Q: How does a nanobody grip a site where greasy helix side chains lie among charged ones, next to loops with exposed backbone? The target is the endoribonuclease YbeY from Actinomycetota.

Target sequence: MTIEVTNTSGRLVPSDEITSLLTFAMGQLNLNPECDLNVGFIDDDYMTQLHIKWMDEPGSTDVLSFPMDMPENEGDVVTLGDIMISPVFAADQARVAGHSAEDEIYILATHALLHIIGYDHADSAEERVMFALQEKIVENWKNK

Starting nanobody: EVQLVESGGGLVQAGGSLRLSCVASGITSSYFGMAWYRQPPGNERDWVATIVNQFTVYADSVKGRFTVSRDNAKNTLYLQMNSLEPEDTATYYCWDRNNKIWGQGTLVTVSS

Modelled complex:
């Protein structure tokens, strides 16, 4: 309800798991789980269009995130933003990384949420924190 | 405006312990996280530790010796430093990620 998942990619995607994971992740990060978040699974052609339009970059990519609002206080309910994932691109990355396509999608979705709330890879400290958070959140979610 | 004030620095002998505090004014968000950095004399500022809600992440050089913690009721970030070595000598800075502000720093000197 607070997380809307759409799939126009033509691939099977773990929509229910993504809803469960991102609800859990918001709680782990002390965000109100009633915050709104939209997730779109899209094909590589549409991802390429978005990547060019919004990032001025050629080609497809694995995930794009579009932040909107941030809560000022702990309990505030806001629209956090939009996440767009290419399952085709994610499957190729998962093959290279040596894990399942679903596991890659879990990592990408959690990674995108962290971007929406203001994390980035600008320096090595931010990168280490961001990777530690996403790994721990997915691990905790799988073991709940 | 948010301000961060560090305290607890000083001179300590190698092998000793010290606890730093960072009192924050006006910080309302725990999900952006807070961090400790340190700047050794004549060097760049290095990341030490970050706390985000319940999660803690440490630089390899301090893992197992330093502990970051947070008291939300007092709006205070702590750094417990154990087994101090001369290489830990630095000015320690508190960082609030949400407001992107630094404290003024507190000097820690570890003597042989």
């Amino acid at each position: 309800m607070t997380i809307e998942v759409t799939n126009t990619s033509g691939r099977l995607v773990p929509s229910d798991e993504i809803t469960s994971l991102l609800t859990f992740a918001m709680g782990q990060l002390n965000l109100n789980p009633e915050c709104d978040l939209n997730v779109g699974f899209i094909d590589d052609d549409y991802m390429t269009q978005l990547h060019i339009k919004w990032m001025d970059e050629p080609g497809s990519t694995d995930v794009l995130s579009f932040p909107m609002d941030m809560p000022e206080n702990e309990g505030d309910v806001v629209t956090l933003g939009d996440i767009m994932i290419s399952p085709v691109f994610a499957a190729d990355q998962a093959r290279v990384a040596g894990h399942s396509a679903e596991d890659e999608i879990y990592i990408l979705a959690t990674h995108a949420l962290l971007h929406i709330i203001g994390y980035d890879h600008a320096d090595s400290a931010e990168e280490r924190v961001m990777f530690a958070l996403q790994e721990k959140i997915v691990e905790n979610w799988k073991n709940k | 405006e948010v301000q961060l004030v560090e305290s607890g620095g000083g001179l300590v002998q190698a092998g000793g312990s010290l606890r730093l505090s960072c009192v924050a004014s006006g910080i309302t968000s725990s999900y952006f996280g807070m961090a400790w950095y340190r700047q050794p004399p004549g060097n760049e500022r290095d990341w030490v530790a970050t706390i985000v809600n319940q999660f803690t992440v440490y630089a390899d050089s301090v893992k197992g010796r330093f502990t970051v913690s947070r008291d939300n009721a007092k709006n205070t970030l702590y750094l417990q430093m154990n087994s101090l070595e001369p290489e830990d000598t630095a000015t320690y800075y508190c960082w609030d990620r949400n407001n992107k502000i630094w404290g003024q720093g507190t000097l820690v000197t570890v003597s042989s």

A: It must cover the nonpolar patches without stranding polar groups. Nothing here has been made or assayed, so structures and outcomes alike are computed. Numbering is sequential along each chain, with no antibody scheme. Replaced residues are the binder's, and the residues they touch are the target's.

Q: Arg97 in CDR3 lies against Gly118 and Tyr119, hydrogen-bonds to the Gly118 backbone and forms a salt bridge with Glu126. Would ordering R97N give me a better binder?

A: No, a worse one is predicted. Asn97 keeps only Tyr119, probably because a short, neutral side chain cannot reach as far or complement the acid.

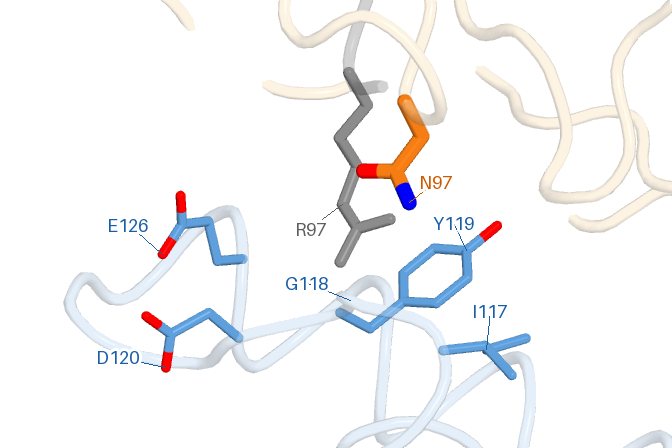
R97N near the target's Gly118, Tyr119 and Glu126, with the old side chain gray, the new one orange and target residues blue. Only one of the repeated predictions is pictured each time, with dashes for its possible hydrogen bonds; the text follows the consensus of the predictions, so the two can differ.

Q: Tyr31 in CDR1 touches Leu31, Pro71 and Tyr119. In CDR2, Asn53 meets Gln28 and Asn30, and Val57 covers Val129 and Ala132. What happens to affinity with Y31V+N53S+V57A+R97K?

A: Predicted affinity falls sharply. Val31 loses Pro71 and Ala57 only grazes Val129, while Ser53 and Lys97 keep the main polar links. Lost nonpolar surface is a plausible cause, though no single replacement can be blamed.

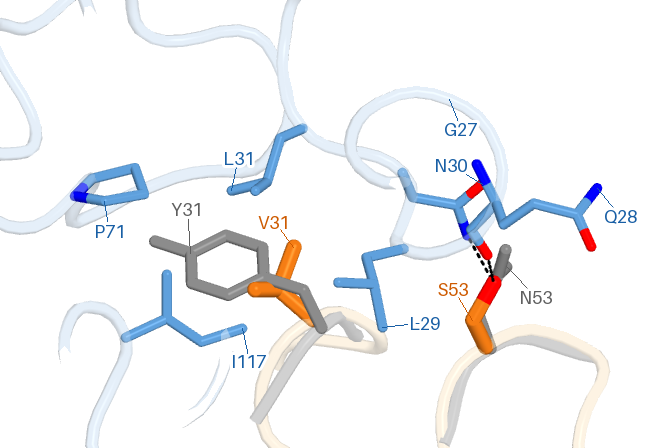
Y31V and N53S near the target's Gln28, Asn30, Leu31 and Pro71.

Q: Tyr31 both rests on Pro71 and hydrogen-bonds to its backbone. Does Y31H alone show enhanced affinity over the current lead?

A: No, computed affinity is diminished. His31 touches Leu29, Asn30, Leu31 and Glu74 but leaves Pro71. A smaller, more polar ring seems less suited to this spot.

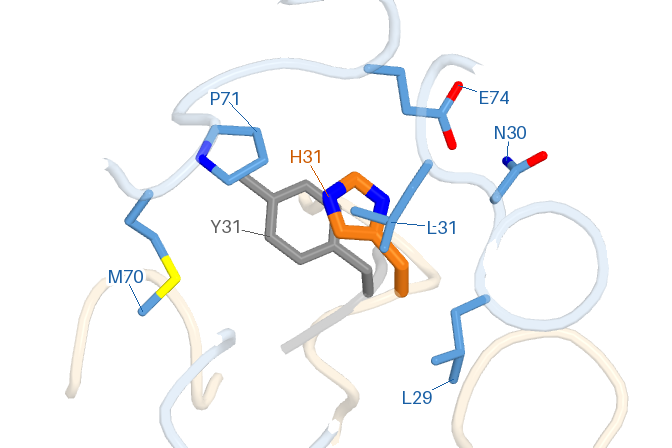
Y31H near the target's Leu31, Pro71 and Glu74.

Q: Val52 in CDR2 sits against Leu133 on a target helix. Does V52L improve binding?

A: No, the prediction is a large regression, with no reliable placement of the binder. There may be no room for a longer side chain.

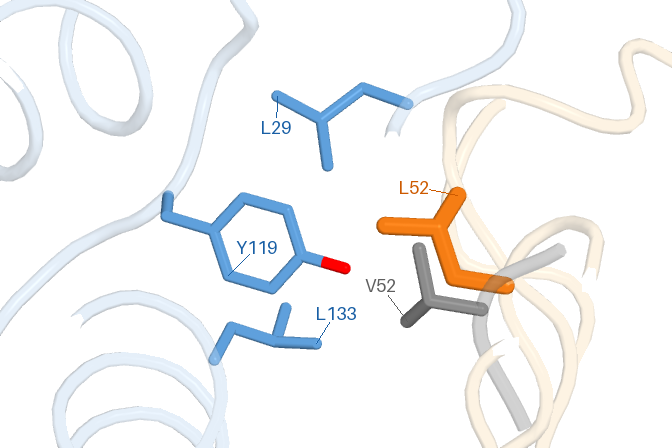
V52L near the target's Leu29, Tyr119 and Leu133.

Q: In CDR1, Thr28 has no steady partner, and Phe32 touches Met70, Ile117 and Tyr119. In CDR2, Asn53 bonds to the Gln28 backbone, and Gln54 brushes Gln28. How does binding shift with T28I+F32Y+N53T+Q54W?

A: It shifts downward in the model. Ile28 stays free, Thr53 keeps its bond and Tyr32 adds one to the Ile117 backbone. Trp54 spreads over Gln28, Leu133, Lys136 and Ile137, while the binder's Phe55 loses Gln28 and Ile137. The two rings may be competing for one patch.

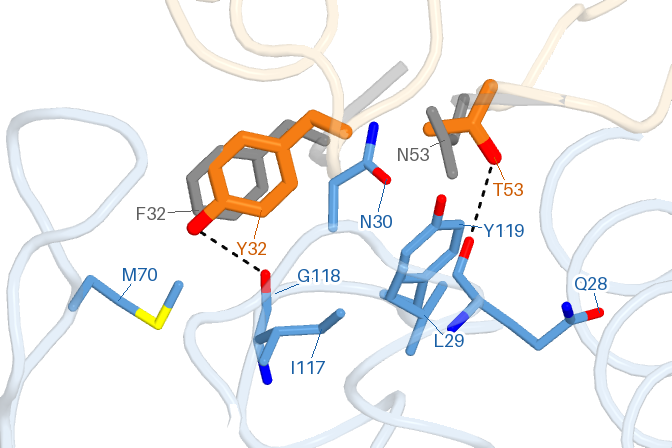
F32Y and N53T near the target's Gln28, Met70 and Ile117.

Q: Does Y31W, replacing the ring on Leu31 and Pro71, strengthen or weaken the complex?

A: It is predicted to do neither. Trp31 keeps both contacts and adds Asn73 and Glu74. It lacks the hydrogen bond to Pro71, so a large ring may matter more than the hydroxyl. The starting design remains the current lead.

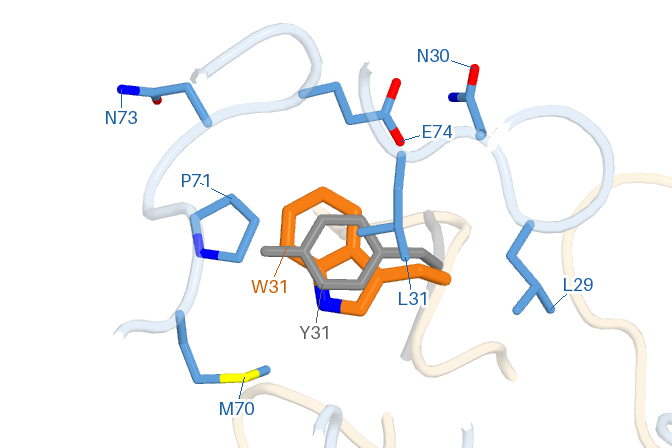
Y31W near the target's Leu31, Pro71, Asn73 and Glu74.

Q: Ser30 in CDR1 and Asn53 both touch the target's Asn30. Phe55 covers Gln28, Leu133, Lys136 and Ile137, with Val57 nearby on Val129 and Ala132. Would S30M+N53Y+F55L+V57S give me a better binder?

A: No, a much worse one is expected, and it finds no dependable pose. The cause cannot be traced among these replacements.

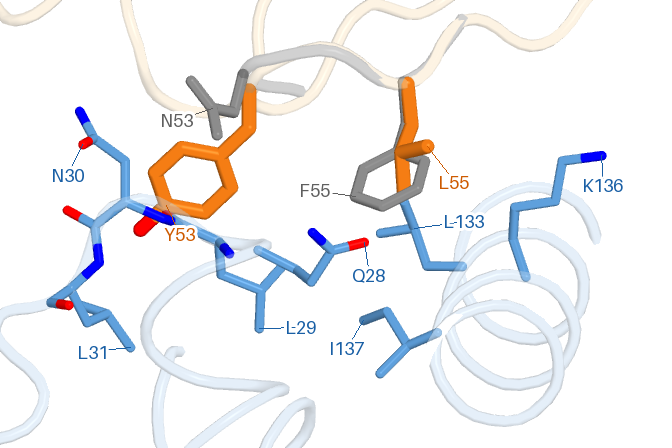
N53Y and F55L, laid onto the earlier design's pose, near the target's Gln28, Asn30 and Leu133.

Q: Asn53 bonds to the Gln28 backbone and leans on Asn30. What happens to affinity with N53Q?

A: Predicted affinity holds steady. Gln53 lies against Leu29 and Asn30 without that hydrogen bond, which suggests the bond is dispensable.

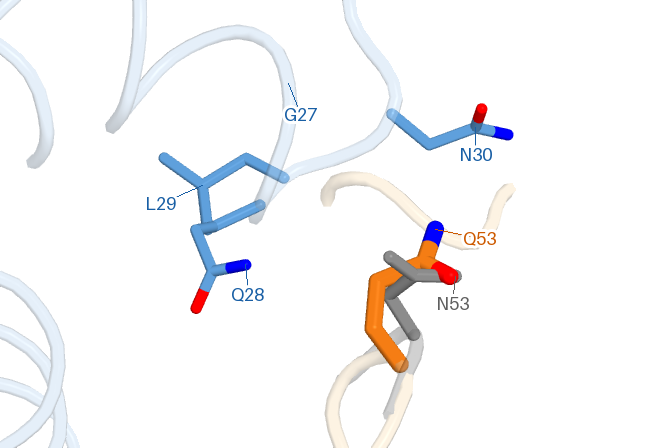
N53Q near the target's Gln28, Leu29 and Asn30.

Q: Asn99 in CDR3 has no steady contact with the target. Does N99S enhance affinity?

A: Yes, modelled affinity is enhanced, and this becomes the current lead. Ser99 has no partner either. Elsewhere, the binder's Thr28 gains Asn73 and Glu74, and its Gln54 bonds to Gln28. Any effect is presumably indirect, since no local contact explains it.

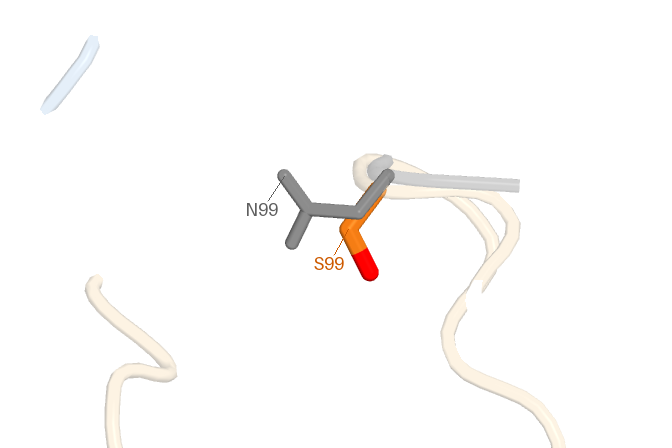
N99S, with no target residue close enough to draw.

Q: In this lead, Ser30 bonds to Asn30 and Glu74, Tyr31 rests on Leu31 and Pro71, and Gly33 grazes Tyr119. The backbone of Tyr58 in CDR2 bonds to Arg128. Is S30R+Y31F+G33Y+Y58K an improvement?

A: No, a large regression is predicted. Arg30 takes over Pro71, Phe31 moves to Ile117, and Tyr33 presses on Tyr119 and Val129. Lys58 hardly reaches Arg128. The added bulk may rearrange CDR1, but the effects cannot be separated.

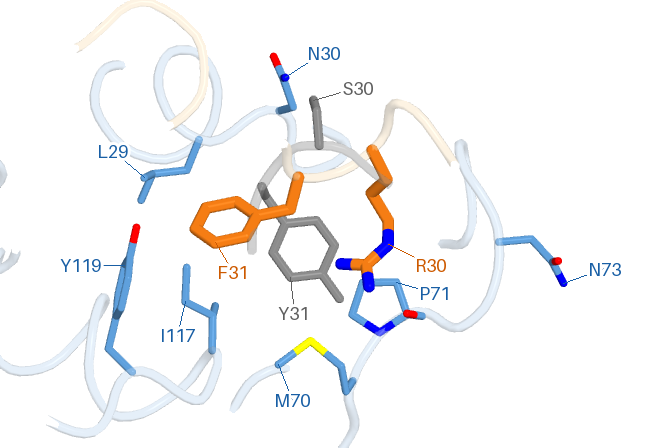
Y31F and S30R near the target's Asn30, Pro71 and Ile117.

Q: Phe55 in CDR2 covers Gln28, Leu133, Lys136 and Ile137. How does binding shift with F55N?

A: Computed binding shifts downward. Asn55 hydrogen-bonds to Gln28 but abandons the other three. An amide is probably poor cover for that largely greasy helix face.

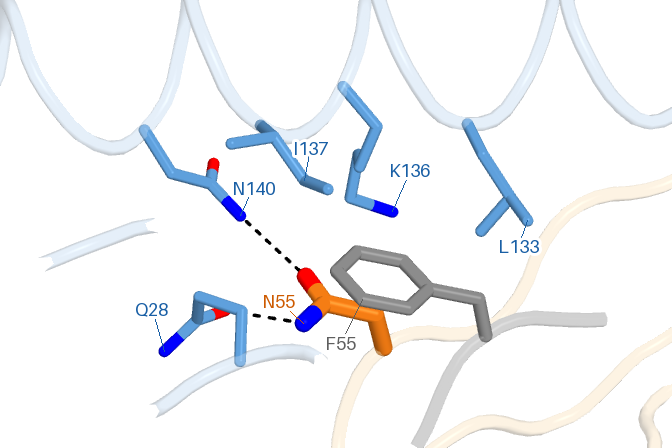
F55N near the target's Gln28, Leu133, Lys136 and Ile137.

Q: Val57 sits on Val129 and Ala132. Does V57Q strengthen or weaken the complex?

A: It is predicted to weaken it greatly, leaving no trustworthy pose. A longer, polar side chain likely fits badly against these small nonpolar residues.

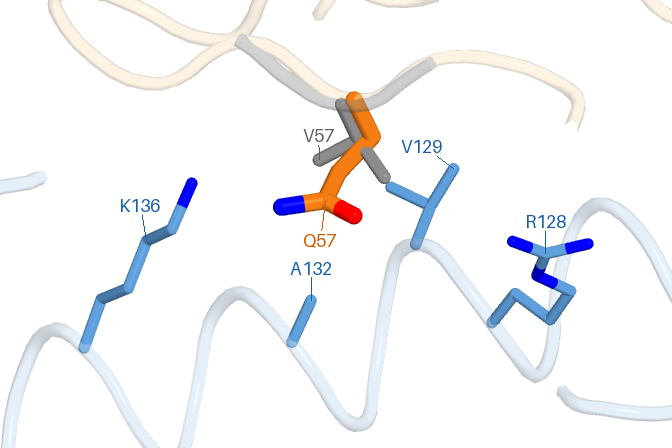
V57Q near the target's Val129 and Ala132.

Q: Would ordering F55L, replacing the ring that spans Gln28, Leu133, Lys136 and Ile137, give me a better binder than I have now?

A: Yes, a better one is predicted, and it becomes the current lead. Leu55 keeps Leu133, Lys136 and Ile137, while the binder's Trp47 gains Ala132 and its Val52 gains Leu29. Leucine may preserve the nonpolar cover while letting its neighbors settle closer.

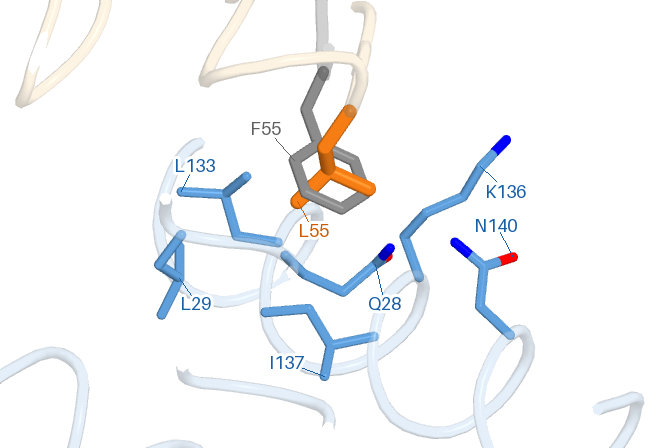
F55L near the target's Leu133, Lys136 and Ile137.

Q: With Leu55 on those three helix residues, what happens to affinity when L55G is introduced?

A: Modelled affinity falls steeply, and the binder's position becomes uncertain. Glycine offers no side chain for the patch and may also loosen the loop.

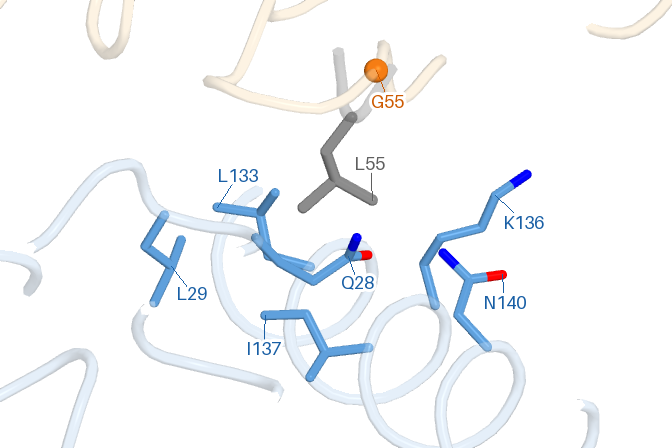
L55G, laid onto the earlier design's pose, near the target's Leu133, Lys136 and Ile137.

Q: Tyr31 now touches Leu31, Pro71 and Glu74, and Phe32 touches Met70. Asn53 meets Gly27 and Asn30, while Thr56 in CDR2 skims Lys136. Does Y31F+F32L+N53G+T56S enhance affinity?

A: Yes, predicted affinity is enhanced, and all four carry forward into the current lead. Phe31 adds Met70, and Leu32 rests on Ile117 with a backbone hydrogen bond to Tyr119. Gly53 and Ser56 make only glancing contact, but the binder's Gln54 pairs backbones with Gln28 and its Tyr37 bonds to Glu126. Smaller side chains may let the loops seat better, though the credit belongs to the set.

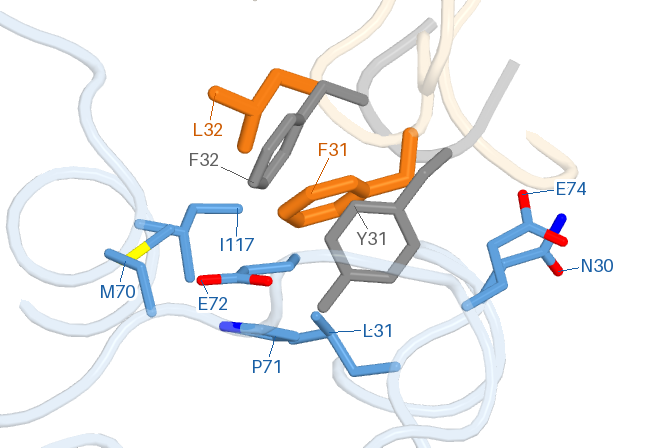
Y31F and F32L near the target's Leu31, Met70, Pro71 and Ile117.

Q: Here Arg97 lies on Tyr119 and pairs with Glu126. Does R97K improve binding?

A: No, predicted binding is neither better nor worse, so Arg97 stays. Lys97 keeps Tyr119 and bonds to the Gly118 backbone, without the salt bridge. Given the asparagine result, a long, positive side chain may matter more than that particular pairing.

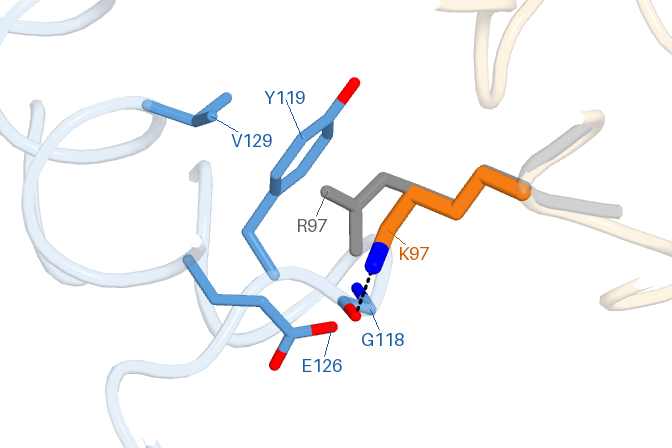
R97K near the target's Gly118, Tyr119 and Glu126.

Q: Leu32 touches Ile117 and Tyr119, and Val57 now covers Ala132, Leu133 and Lys136. Thr50 in CDR2 grazes Tyr119 and Val129, and Gly53 skims Gln28 through Asn30. How does binding shift with L32G+T50F+G53V+V57I?

A: It shifts far downward in the prediction. Phe50, Val53 and Ile57 all add packing, but Gly32 loses its contacts and the binder's Gln54 loses its backbone pairing. Uncovering Ile117 or crowding CDR2 could each contribute.

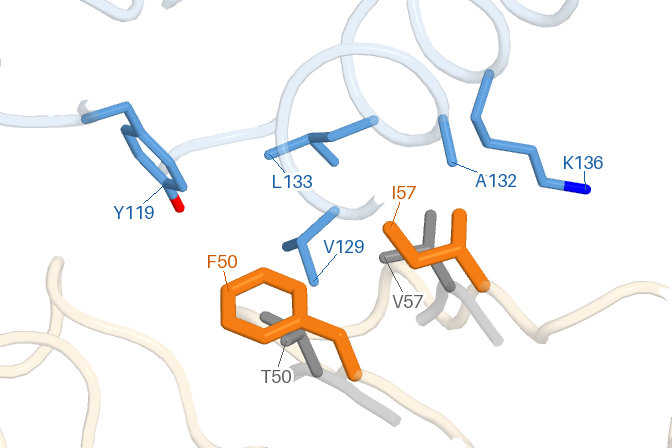
V57I and T50F near the target's Tyr119, Val129, Ala132 and Leu133.

Q: Phe31 covers Leu31, Met70, Pro71 and Glu74, with Leu32, Gly53 and Val57 placed as before. Does F31V+L32I+G53R+V57L strengthen or weaken the complex?

A: It is expected to weaken it severely, and no convincing pose emerges. Losing the ring and enlarging CDR2 side chains are both suspects, but neither is isolated.

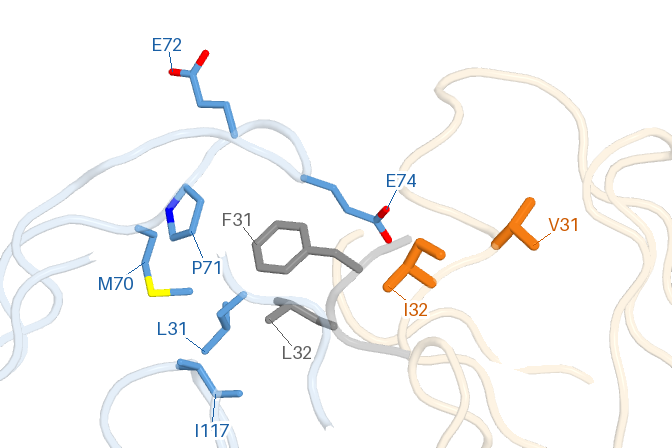
F31V and L32I, laid onto the earlier design's pose, near the target's Leu31, Met70, Pro71 and Ile117.

Q: Which design comes out best overall?

A: The one carrying Y31F+F32L+N53G+F55L+T56S+N99S. It is predicted to bind far better than the start, with a confidently modelled interface.

Final nanobody: EVQLVESGGGLVQAGGSLRLSCVASGITSSFLGMAWYRQPPGNERDWVATIVGQLSVYADSVKGRFTVSRDNAKNTLYLQMNSLEPEDTATYYCWDRNSKIWGQGTLVTVSS

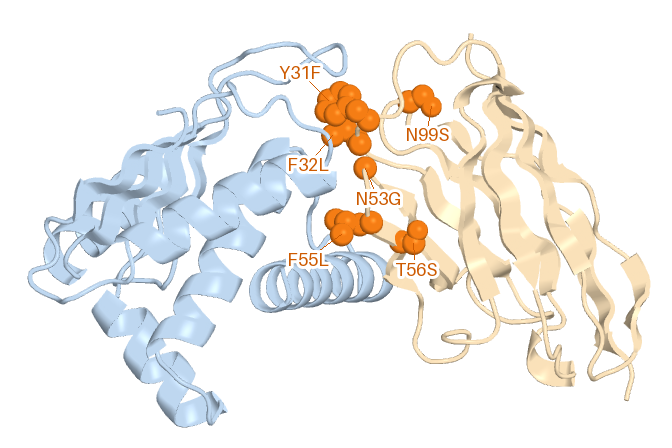
The whole final complex, with the target pale blue, the binder pale orange and side chains that differ from the start as orange spheres.

Q: What does this target want from a binder?

A: The predictions favor closely fitted nonpolar side chains on two patches. On the helix running from the target's Val129 to Ile137, that means the binder's Val52, Leu55 and Val57, backed by framework Trp47. Around the target's Leu31, Met70, Pro71 and Ile117, it means a large aromatic ring at binder position 31 and a hydrophobic neighbor at 32.

Polar contacts border these patches. The predictions favor a long, positive side chain at binder position 97, near the target's Tyr119 and Glu126. In the best design, the binder's Tyr37 also bonds to Glu126, its Asp46 pairs with Arg128, and its Gln54 bonds to Gln28 and Asn30.

They disfavor lengthening Val52, putting a polar amide at 55 or 57, removing the side chain at 55, histidine at 31 and asparagine at 97. Extra contacts alone do not ensure better predicted binding.